# Tuning an antibody against a PepSY domain

The target is a PepSY domain-containing protein from an Acidobacteriota bacterium, possibly just one domain of it. Its site consists of several strands and their adjoining loops, and the binder is an antibody Fv.

Target: MLDSEVQRWSAMSRDQLVSELHNLQAYEVEFDSKKYQVEVELLEKTGKYVHVMVAVDDGSLPASISPLTGTFIVSQPGEP

Starting antibody: VH: QVQLQQSGTELKKPGASVKISCKATGYGSIYRAIEWIKQRPGHGLEWIGEIFPYEGRTNYNENFKGKATFTANTSSNTVYMQLSSLTSEDSAVYYCARRVNPGALGYWGQGTLVTVSA VL: DIVMTQSQKFMSTSVGDRVSVTCKASQNVGDDLAWYQEKPGQSPKTLIYSATSRYSGVPDRFTGSASGTDFTLTITNVQSEDLAEYFCQQYYSDPDTFGGGTKLEIK

The predicted pose of the binder on its target:
Amino acid sequence: MLDSEVQRWSAMSRDQLVSELHNLQAYEVEFDSKKYQVEVELLEKTGKYVHVMVAVDDGSLPASISPLTGTFIVSQPGEP
Amino acid sequence: QVQLQQSGTELKKPGASVKISCKATGYGSIYRAIEWIKQRPGHGLEWIGEIFPYEGRTNYNENFKGKATFTANTSSNTVYMQLSSLTSEDSAVYYCARRVNPGALGYWGQGTLVTVSA
Amino acid sequence: DIVMTQSQKFMSTSVGDRVSVTCKASQNVGDDLAWYQEKPGQSPKTLIYSATSRYSGVPDRFTGSASGTDFTLTITNVQSEDLAEYFCQQYYSDPDTFGGGTKLEIK
């Protein structure tokens, strides 16, 4: 679940991510007949890259305390 | 509360190496990049480079390639910078810092003084 | 490398005055510009990010402004605790680069 959302978001360009993540994005996805809460936000944005966090919460007691989290970096193409 | 705690003052001879630590506190510290900054009196501030502990990536200012090496211990939320082949030009205060959204250096360590003398 | 120039190395002012610290970028850096304050014996602290946005906890007498590649930090109603060195920094392009600093003295 987390890996598929990270793959989807990390396929976007830097400029797409800046546009999409102007504000934190919170949404729900369904996977294996379960609903998951997903939050995606920018950690850092420089002229050279964006650094993005994806966190997934399945609403279970353990997950409400420490959601599954992954991050990735997308660089500006052709930047020095 | 984010805090960056650096290791203490170092006195070194030319040709030696030094390894400076930077321990980060606060939730999600392993997911945040750590920047390294050099400050010499009269020479201002220089960005040495950055390490992304979760992604396992490093990025160096060209002027510091071969001089500085970054490593991380993610289980202890600690990053390290090693400076090799020390000369008097390496005498400085060294800071670790963390970017905040969007990208300014919002958190700074207390600094580590390195003195290189014969 | 993008050169950040702070043409005034020293400035002297009095409590209650208005002072402006300038910084010029050698090329376009967008709004990827920050201002830092370094007080004697302390680590740098962030004042301004994104050229004009005040960092959390920074008094509103500190203001950032921009015109093209010319950036200004303005301090109104200067206080004695504003005795510090002020640096600009661009984070637009590798490597990050800093201005040479402006030391503000309070009389």

Heavy- and light-chain residues carry the prefixes H: and L:, numbered sequentially along each chain; unprefixed residues are the target's. Each step alters the template, the best design so far. All structures and binding effects are computed estimates that only experiments could confirm.

## The heavy-chain loops and the strands

Would H:A33->L/H:N101->D bind less well than the template? Yes, far less well, by prediction. H:A33 grazes E44 and H51, and H:N101 grazes L42 and L43. The variant has no reliable pose. Leucine may crowd its spot, or aspartate may sit poorly beside the leucines.

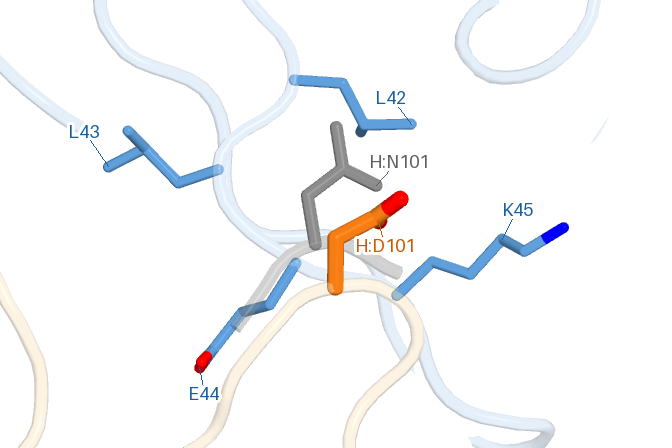
H:N101->D near L42, L43, E44 and K45, with the old side chain gray, the new one orange and target residues blue. Each close-up shows one of several predicted models, with close polar atoms joined by dashes; the text counts only contacts that most of the models share.

Does H:A33->P/H:E55->D damage binding? It does; predicted binding suffers badly. H:E55 hydrogen-bonds to H51 and T71 and rests against I73. The variant cannot be placed with confidence. Aspartate may fall short of those partners, while proline removes a backbone NH.

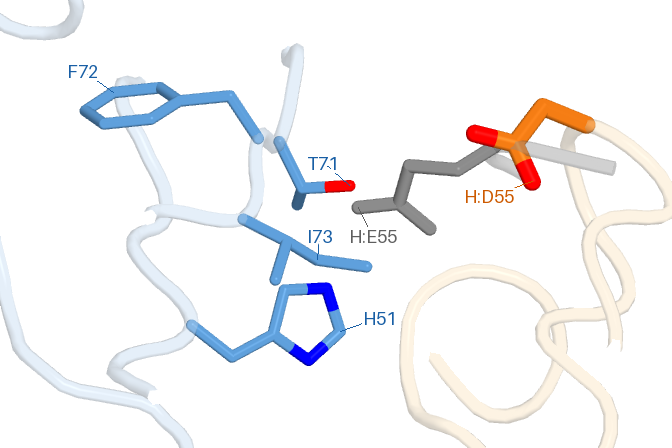
H:E55->D, overlaid on the template's pose, with H51, T71, F72 and I73.

Is H:F52->T/L:Y91->T worse at binding? Yes, computed to be much worse. H:F52 lies against Y49, H51 and I73, and the L:Y91 backbone bonds to that of G47. No dependable pose emerges, perhaps because threonine cannot fill an aromatic ring's space at either position.

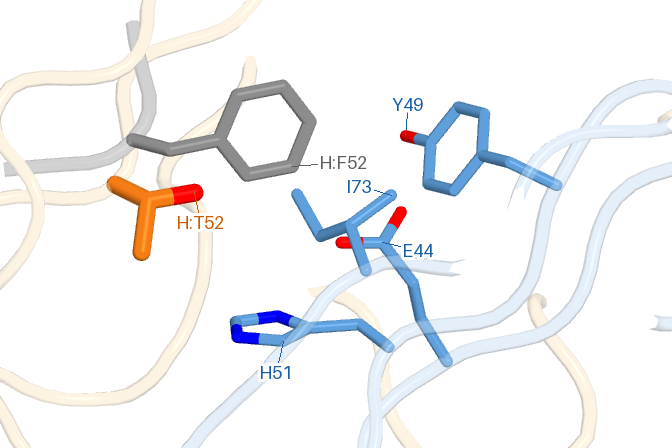
H:F52->T among E44, Y49, H51 and I73.

Suppose H:E35->D/H:R99->I were introduced: what would happen? Binding would probably weaken sharply. H:R99 leans on E44 and T46, while H:E35 just reaches Y49. The new arrangement is uncertain, but isoleucine plausibly lacks the reach and charge for this polar patch.

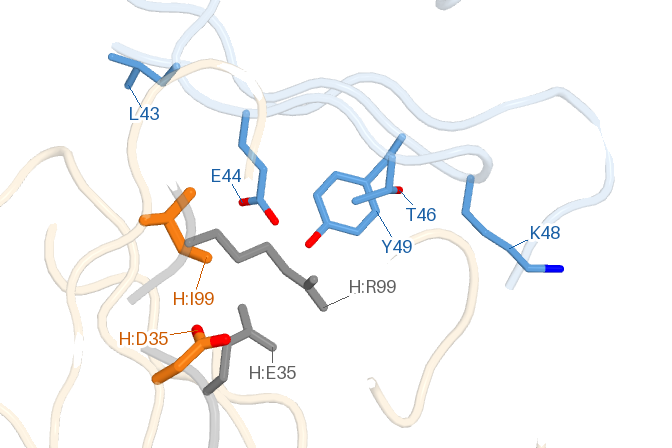
H:R99->I and H:E35->D near E44, T46, K48 and Y49.

Is the predicted effect of H:Y31->F/L:S93->D on affinity positive, negative or null? Essentially null, so the template stays. The ring at H:31 keeps T69 and T71 but loses M53, and its backbone bonds to H51. L:S93 only brushed K48; aspartate puts a like charge near E79. Elsewhere, H:E50 settles against Y49, and the backbone bond to K45 passes from H:P102 to H:G103. The tyrosine hydroxyl seems dispensable, though gains and losses may cancel.

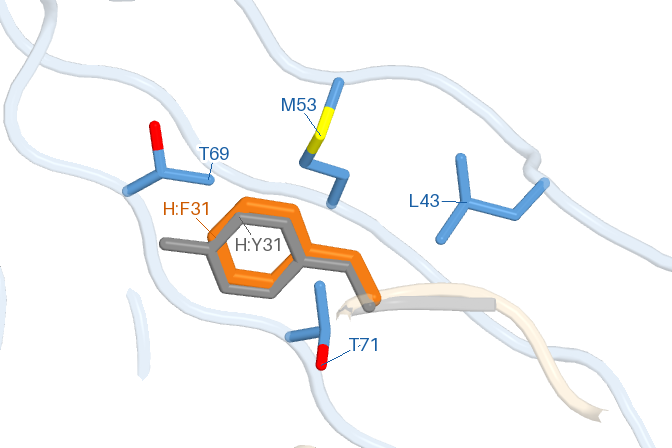
H:Y31->F beside M53, T69 and T71.

## Around the second heavy-chain loop

Would H:E35->I/H:F52->Y bind less well? Yes, the model ranks it far lower and finds no trustworthy pose. The added hydroxyl may not fit where H:F52 meets Y49, H51 and I73. Losing the H:E35 carboxylate near Y49 could equally be responsible.

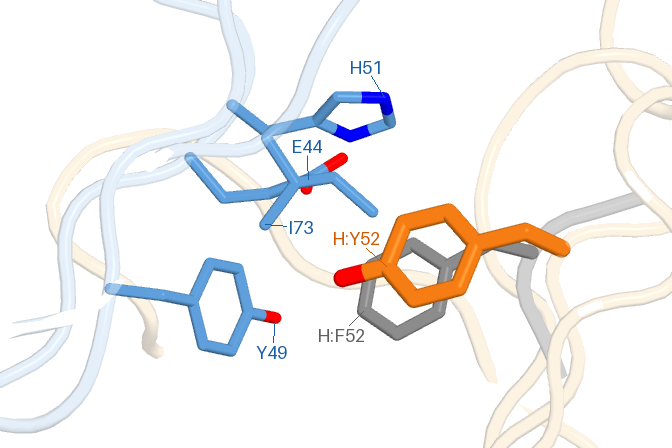
H:F52->Y, overlaid on the template's pose, with Y49, H51 and I73.

Does H:R57->K damage binding? It doesn't; predicted binding improves, and this becomes the template. Arginine rested on I73, whereas lysine only skims I73, S75 and P80. H:E50 again settles against Y49, and H:G103 takes over the K45 bond. Those shifts also appeared in a neutral step, so the contacts do not readily explain the gain.

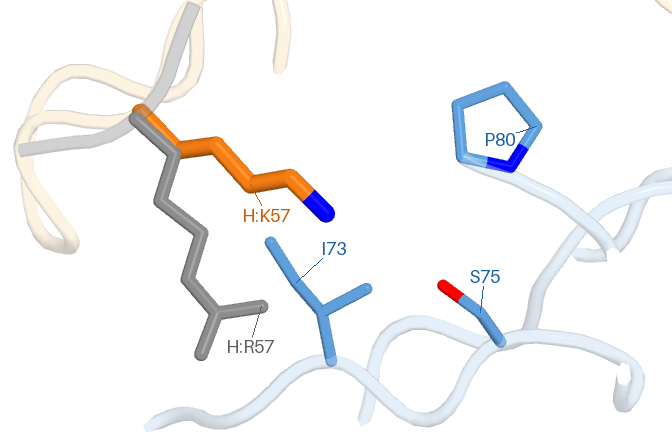
H:R57->K near I73, S75 and P80.

Is H:E55->D/H:K57->R worse at binding? Yes, far worse in the model, with no credible pose. In the template, H:E55 bonds to H51, T71 and the F72 backbone, while H:K57 skims I73, S75 and P80. Arginine at H:57 docked well originally, so the shortened acid is the likelier cause.

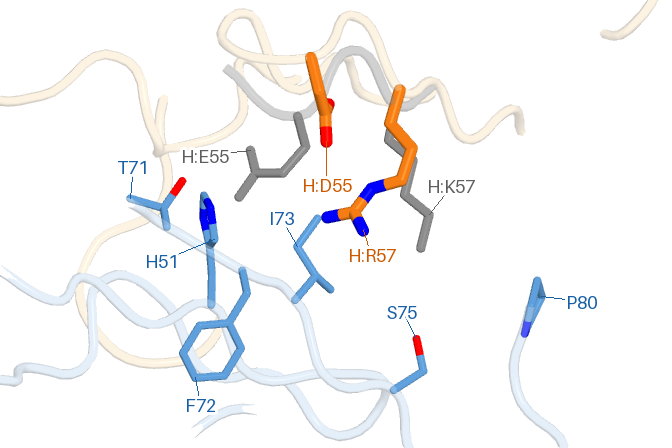
H:E55->D and H:K57->R, overlaid on the template's pose, with H51, T71, F72, I73 and P80.

## Across both chains

What would H:G28->N/L:D94->S do to binding? It would likely improve it, and both changes enter the template. H:28, previously without steady contact, now brushes M53. L:94 trades packing and a salt bridge with K48 for a hydrogen bond to E79. A neutral hydroxyl may suit a spot between opposite charges, but neither change is tested alone.

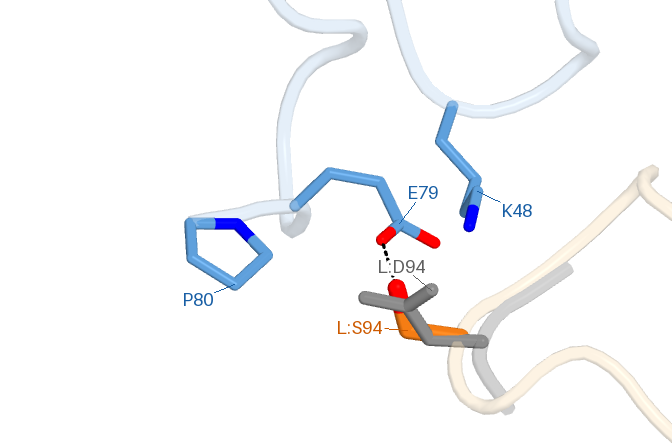
L:D94->S near K48, E79 and P80.

Is the computed effect of H:Y31->F/H:F52->L positive, negative or null? Strongly negative. H:31 loses M53, and H:52 keeps Y49 and H51 but loses I73. The bonds from H:K57 to the P80 backbone and from H:R99 to Y49 also go. New contacts with K45 and K48, including a salt bridge from L:D32 to K45, evidently do not compensate. Since H:Y31->F was tolerated earlier, suspicion falls on the leucine.

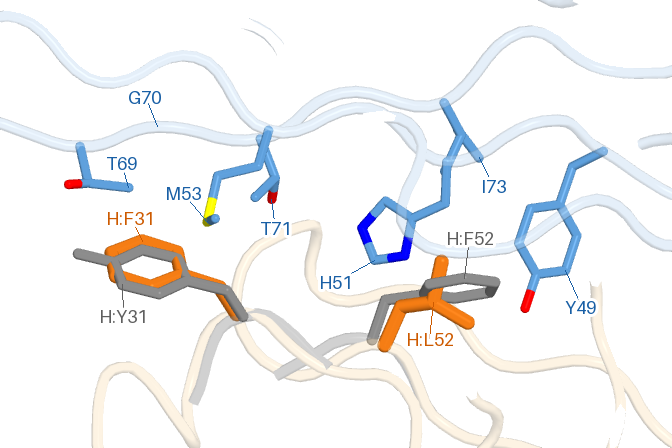
H:Y31->F and H:F52->L with Y49, H51, M53, T69, T71 and I73.

Would H:G103->M/L:S94->P bind less well? Yes, a steep drop is predicted, and the pose is unresolved. H:G103 bonds backbone to backbone with K45, an approach methionine might obstruct. Proline at L:94 has neither a hydroxyl nor an NH to offer E79.

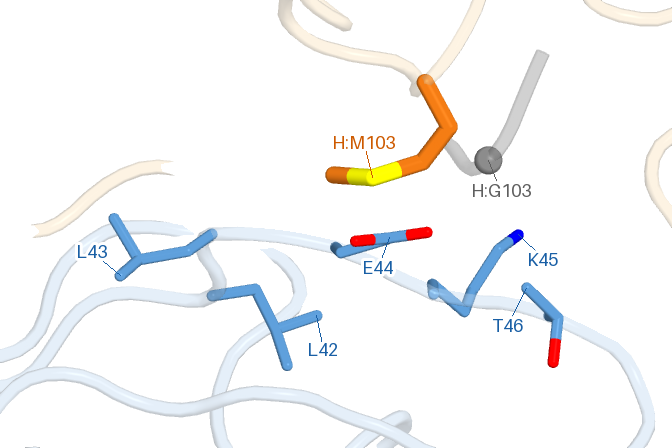
H:G103->M beside L43, E44, K45 and T46.

Does H:Y27->D/L:Y92->Q damage binding? It doesn't; modelled binding is stable, and the template stands. H:27 gives up its packing and hydrogen bond with S66. L:92 keeps its bond to K48, which runs between backbones and so apparently needs no ring.

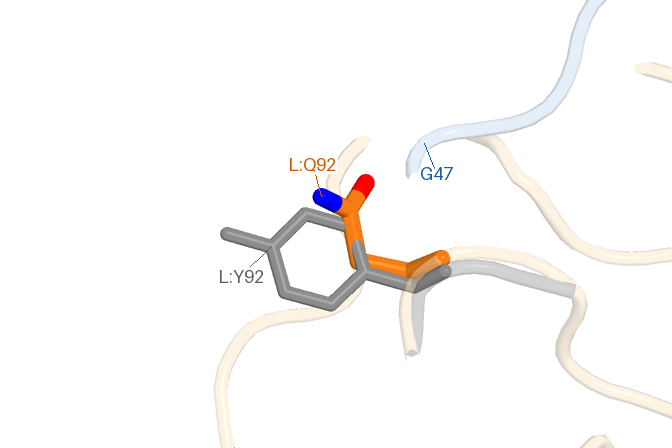
L:Y92->Q near G47.

## The third loops and their neighbors

Is H:V100->I worse at binding? No, the predictions are comparable, and valine stays. Valine grazes L43; isoleucine grazes E44 too. The extra carbon seems to find nothing substantial to fill.

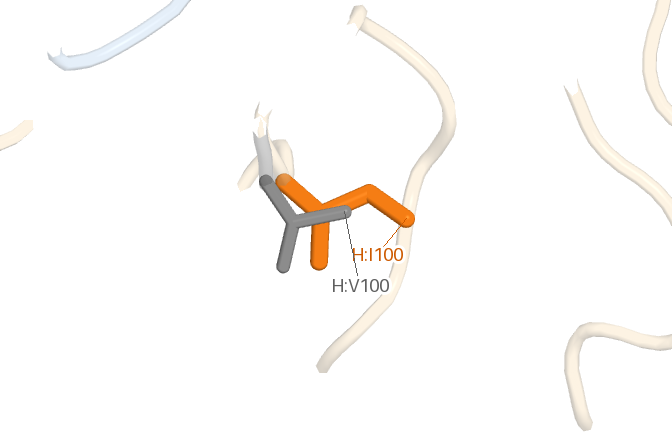
H:V100->I, with no target residue close enough to draw.

Suppose H:R32->L/H:N59->G were introduced: what would follow? Binding would probably weaken. H:32 loses its hold on L43, and H:59 its light touch on P80. The bond from L:S94 to E79 also disappears, although H:N101 gains a backbone bond to L43. Leucine may be too short to replace arginine here, but glycine could also loosen its own loop.

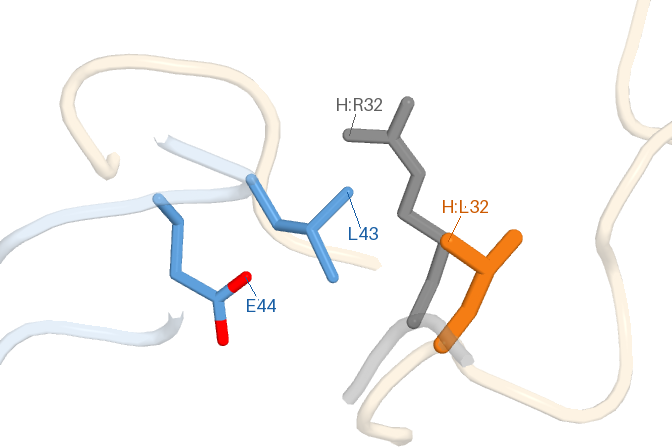
H:R32->L near L43 and E44.

Is the predicted effect of L:S93->E positive, negative or null? About null, leaving the template unchanged. Both side chains only skim K48 and E79, so any attraction and repulsion are presumably weak or balanced.

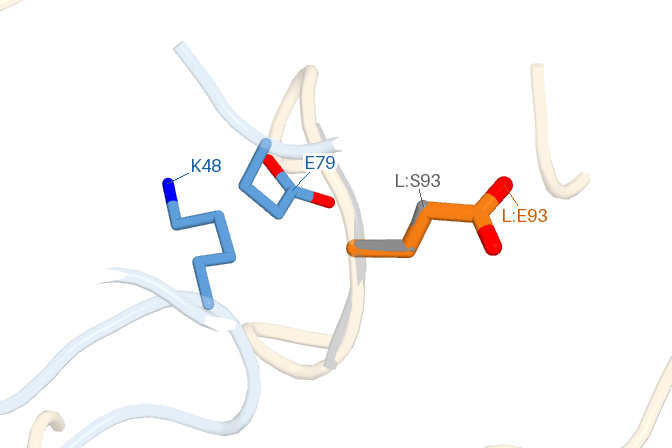
L:S93->E near K48 and E79.

Would H:F52->L/H:R99->K bind less well? Yes, much less well by computation, with no convincing pose. Leucine again replaces the ring against Y49, H51 and I73. Lysine keeps the charge of H:R99 but may not reproduce its packing on E44 and T46 or its bond to Y49. The two effects cannot be separated.

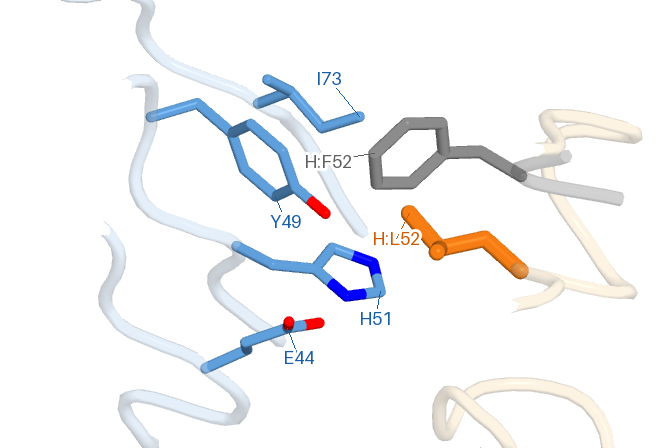
H:F52->L among E44, Y49, H51 and I73.

Does H:Y27->F/H:P102->E damage binding? It doesn't; predicted binding improves, and both changes are kept. H:27 loses S66. Proline lay against K45, whereas glutamate only grazes it, with no salt bridge. However, H:N101 gains a backbone bond to K45. Removing proline may let the loop align better, though neither change can be credited alone.

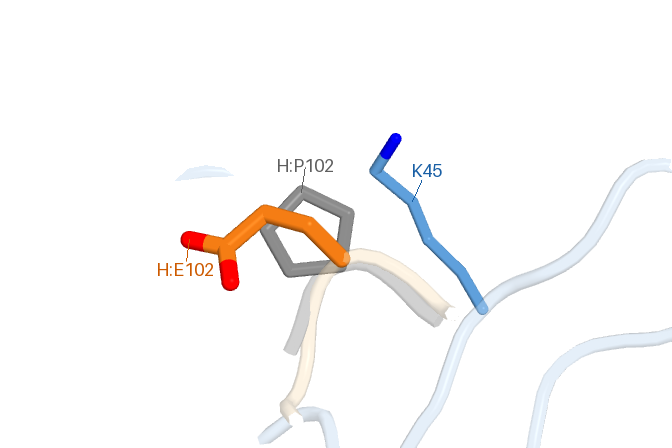
H:P102->E beside K45.

## The interface as a whole

The best design carries H:Y27->F/H:G28->N/H:R57->K/H:P102->E/L:D94->S. It has a confidently modelled interface and is predicted to bind far better than the starting antibody.

Its sequence: VH: QVQLQQSGTELKKPGASVKISCKATGFNSIYRAIEWIKQRPGHGLEWIGEIFPYEGKTNYNENFKGKATFTANTSSNTVYMQLSSLTSEDSAVYYCARRVNEGALGYWGQGTLVTVSA VL: DIVMTQSQKFMSTSVGDRVSVTCKASQNVGDDLAWYQEKPGQSPKTLIYSATSRYSGVPDRFTGSASGTDFTLTITNVQSEDLAEYFCQQYYSSPDTFGGGTKLEIK

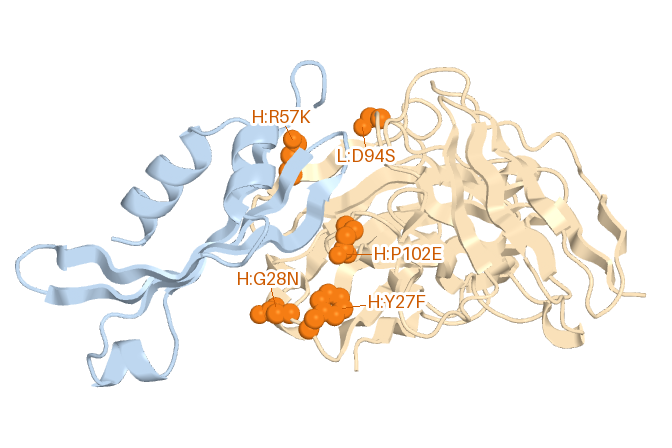
The whole complex, with the target pale blue, the antibody pale orange and side chains that differ from the start as orange spheres.

The predictions favor phenylalanine at H:52 against Y49, H51 and I73, and a full-length glutamate at H:55 reaching H51, T71 and F72. They favor an aromatic ring at H:31 over T69 and T71, arginines at H:32 and H:99 around L43 to T46, and lysine over arginine at H:57.

The stretch from K45 to K48 is held largely through its backbone, by H:N101, H:G103, L:Y91 and L:Y92. The best design keeps glycine at H:103, drops proline at H:102, and offers E79 a serine at L:94. H:100, L:92 and L:93 appear more tolerant.

The changes to avoid are replacing H:F52 or H:R99, shortening H:E55, and altering H:A33 or H:E35. All occur in designs predicted to be far worse, although always alongside another change, so individual blame remains an inference.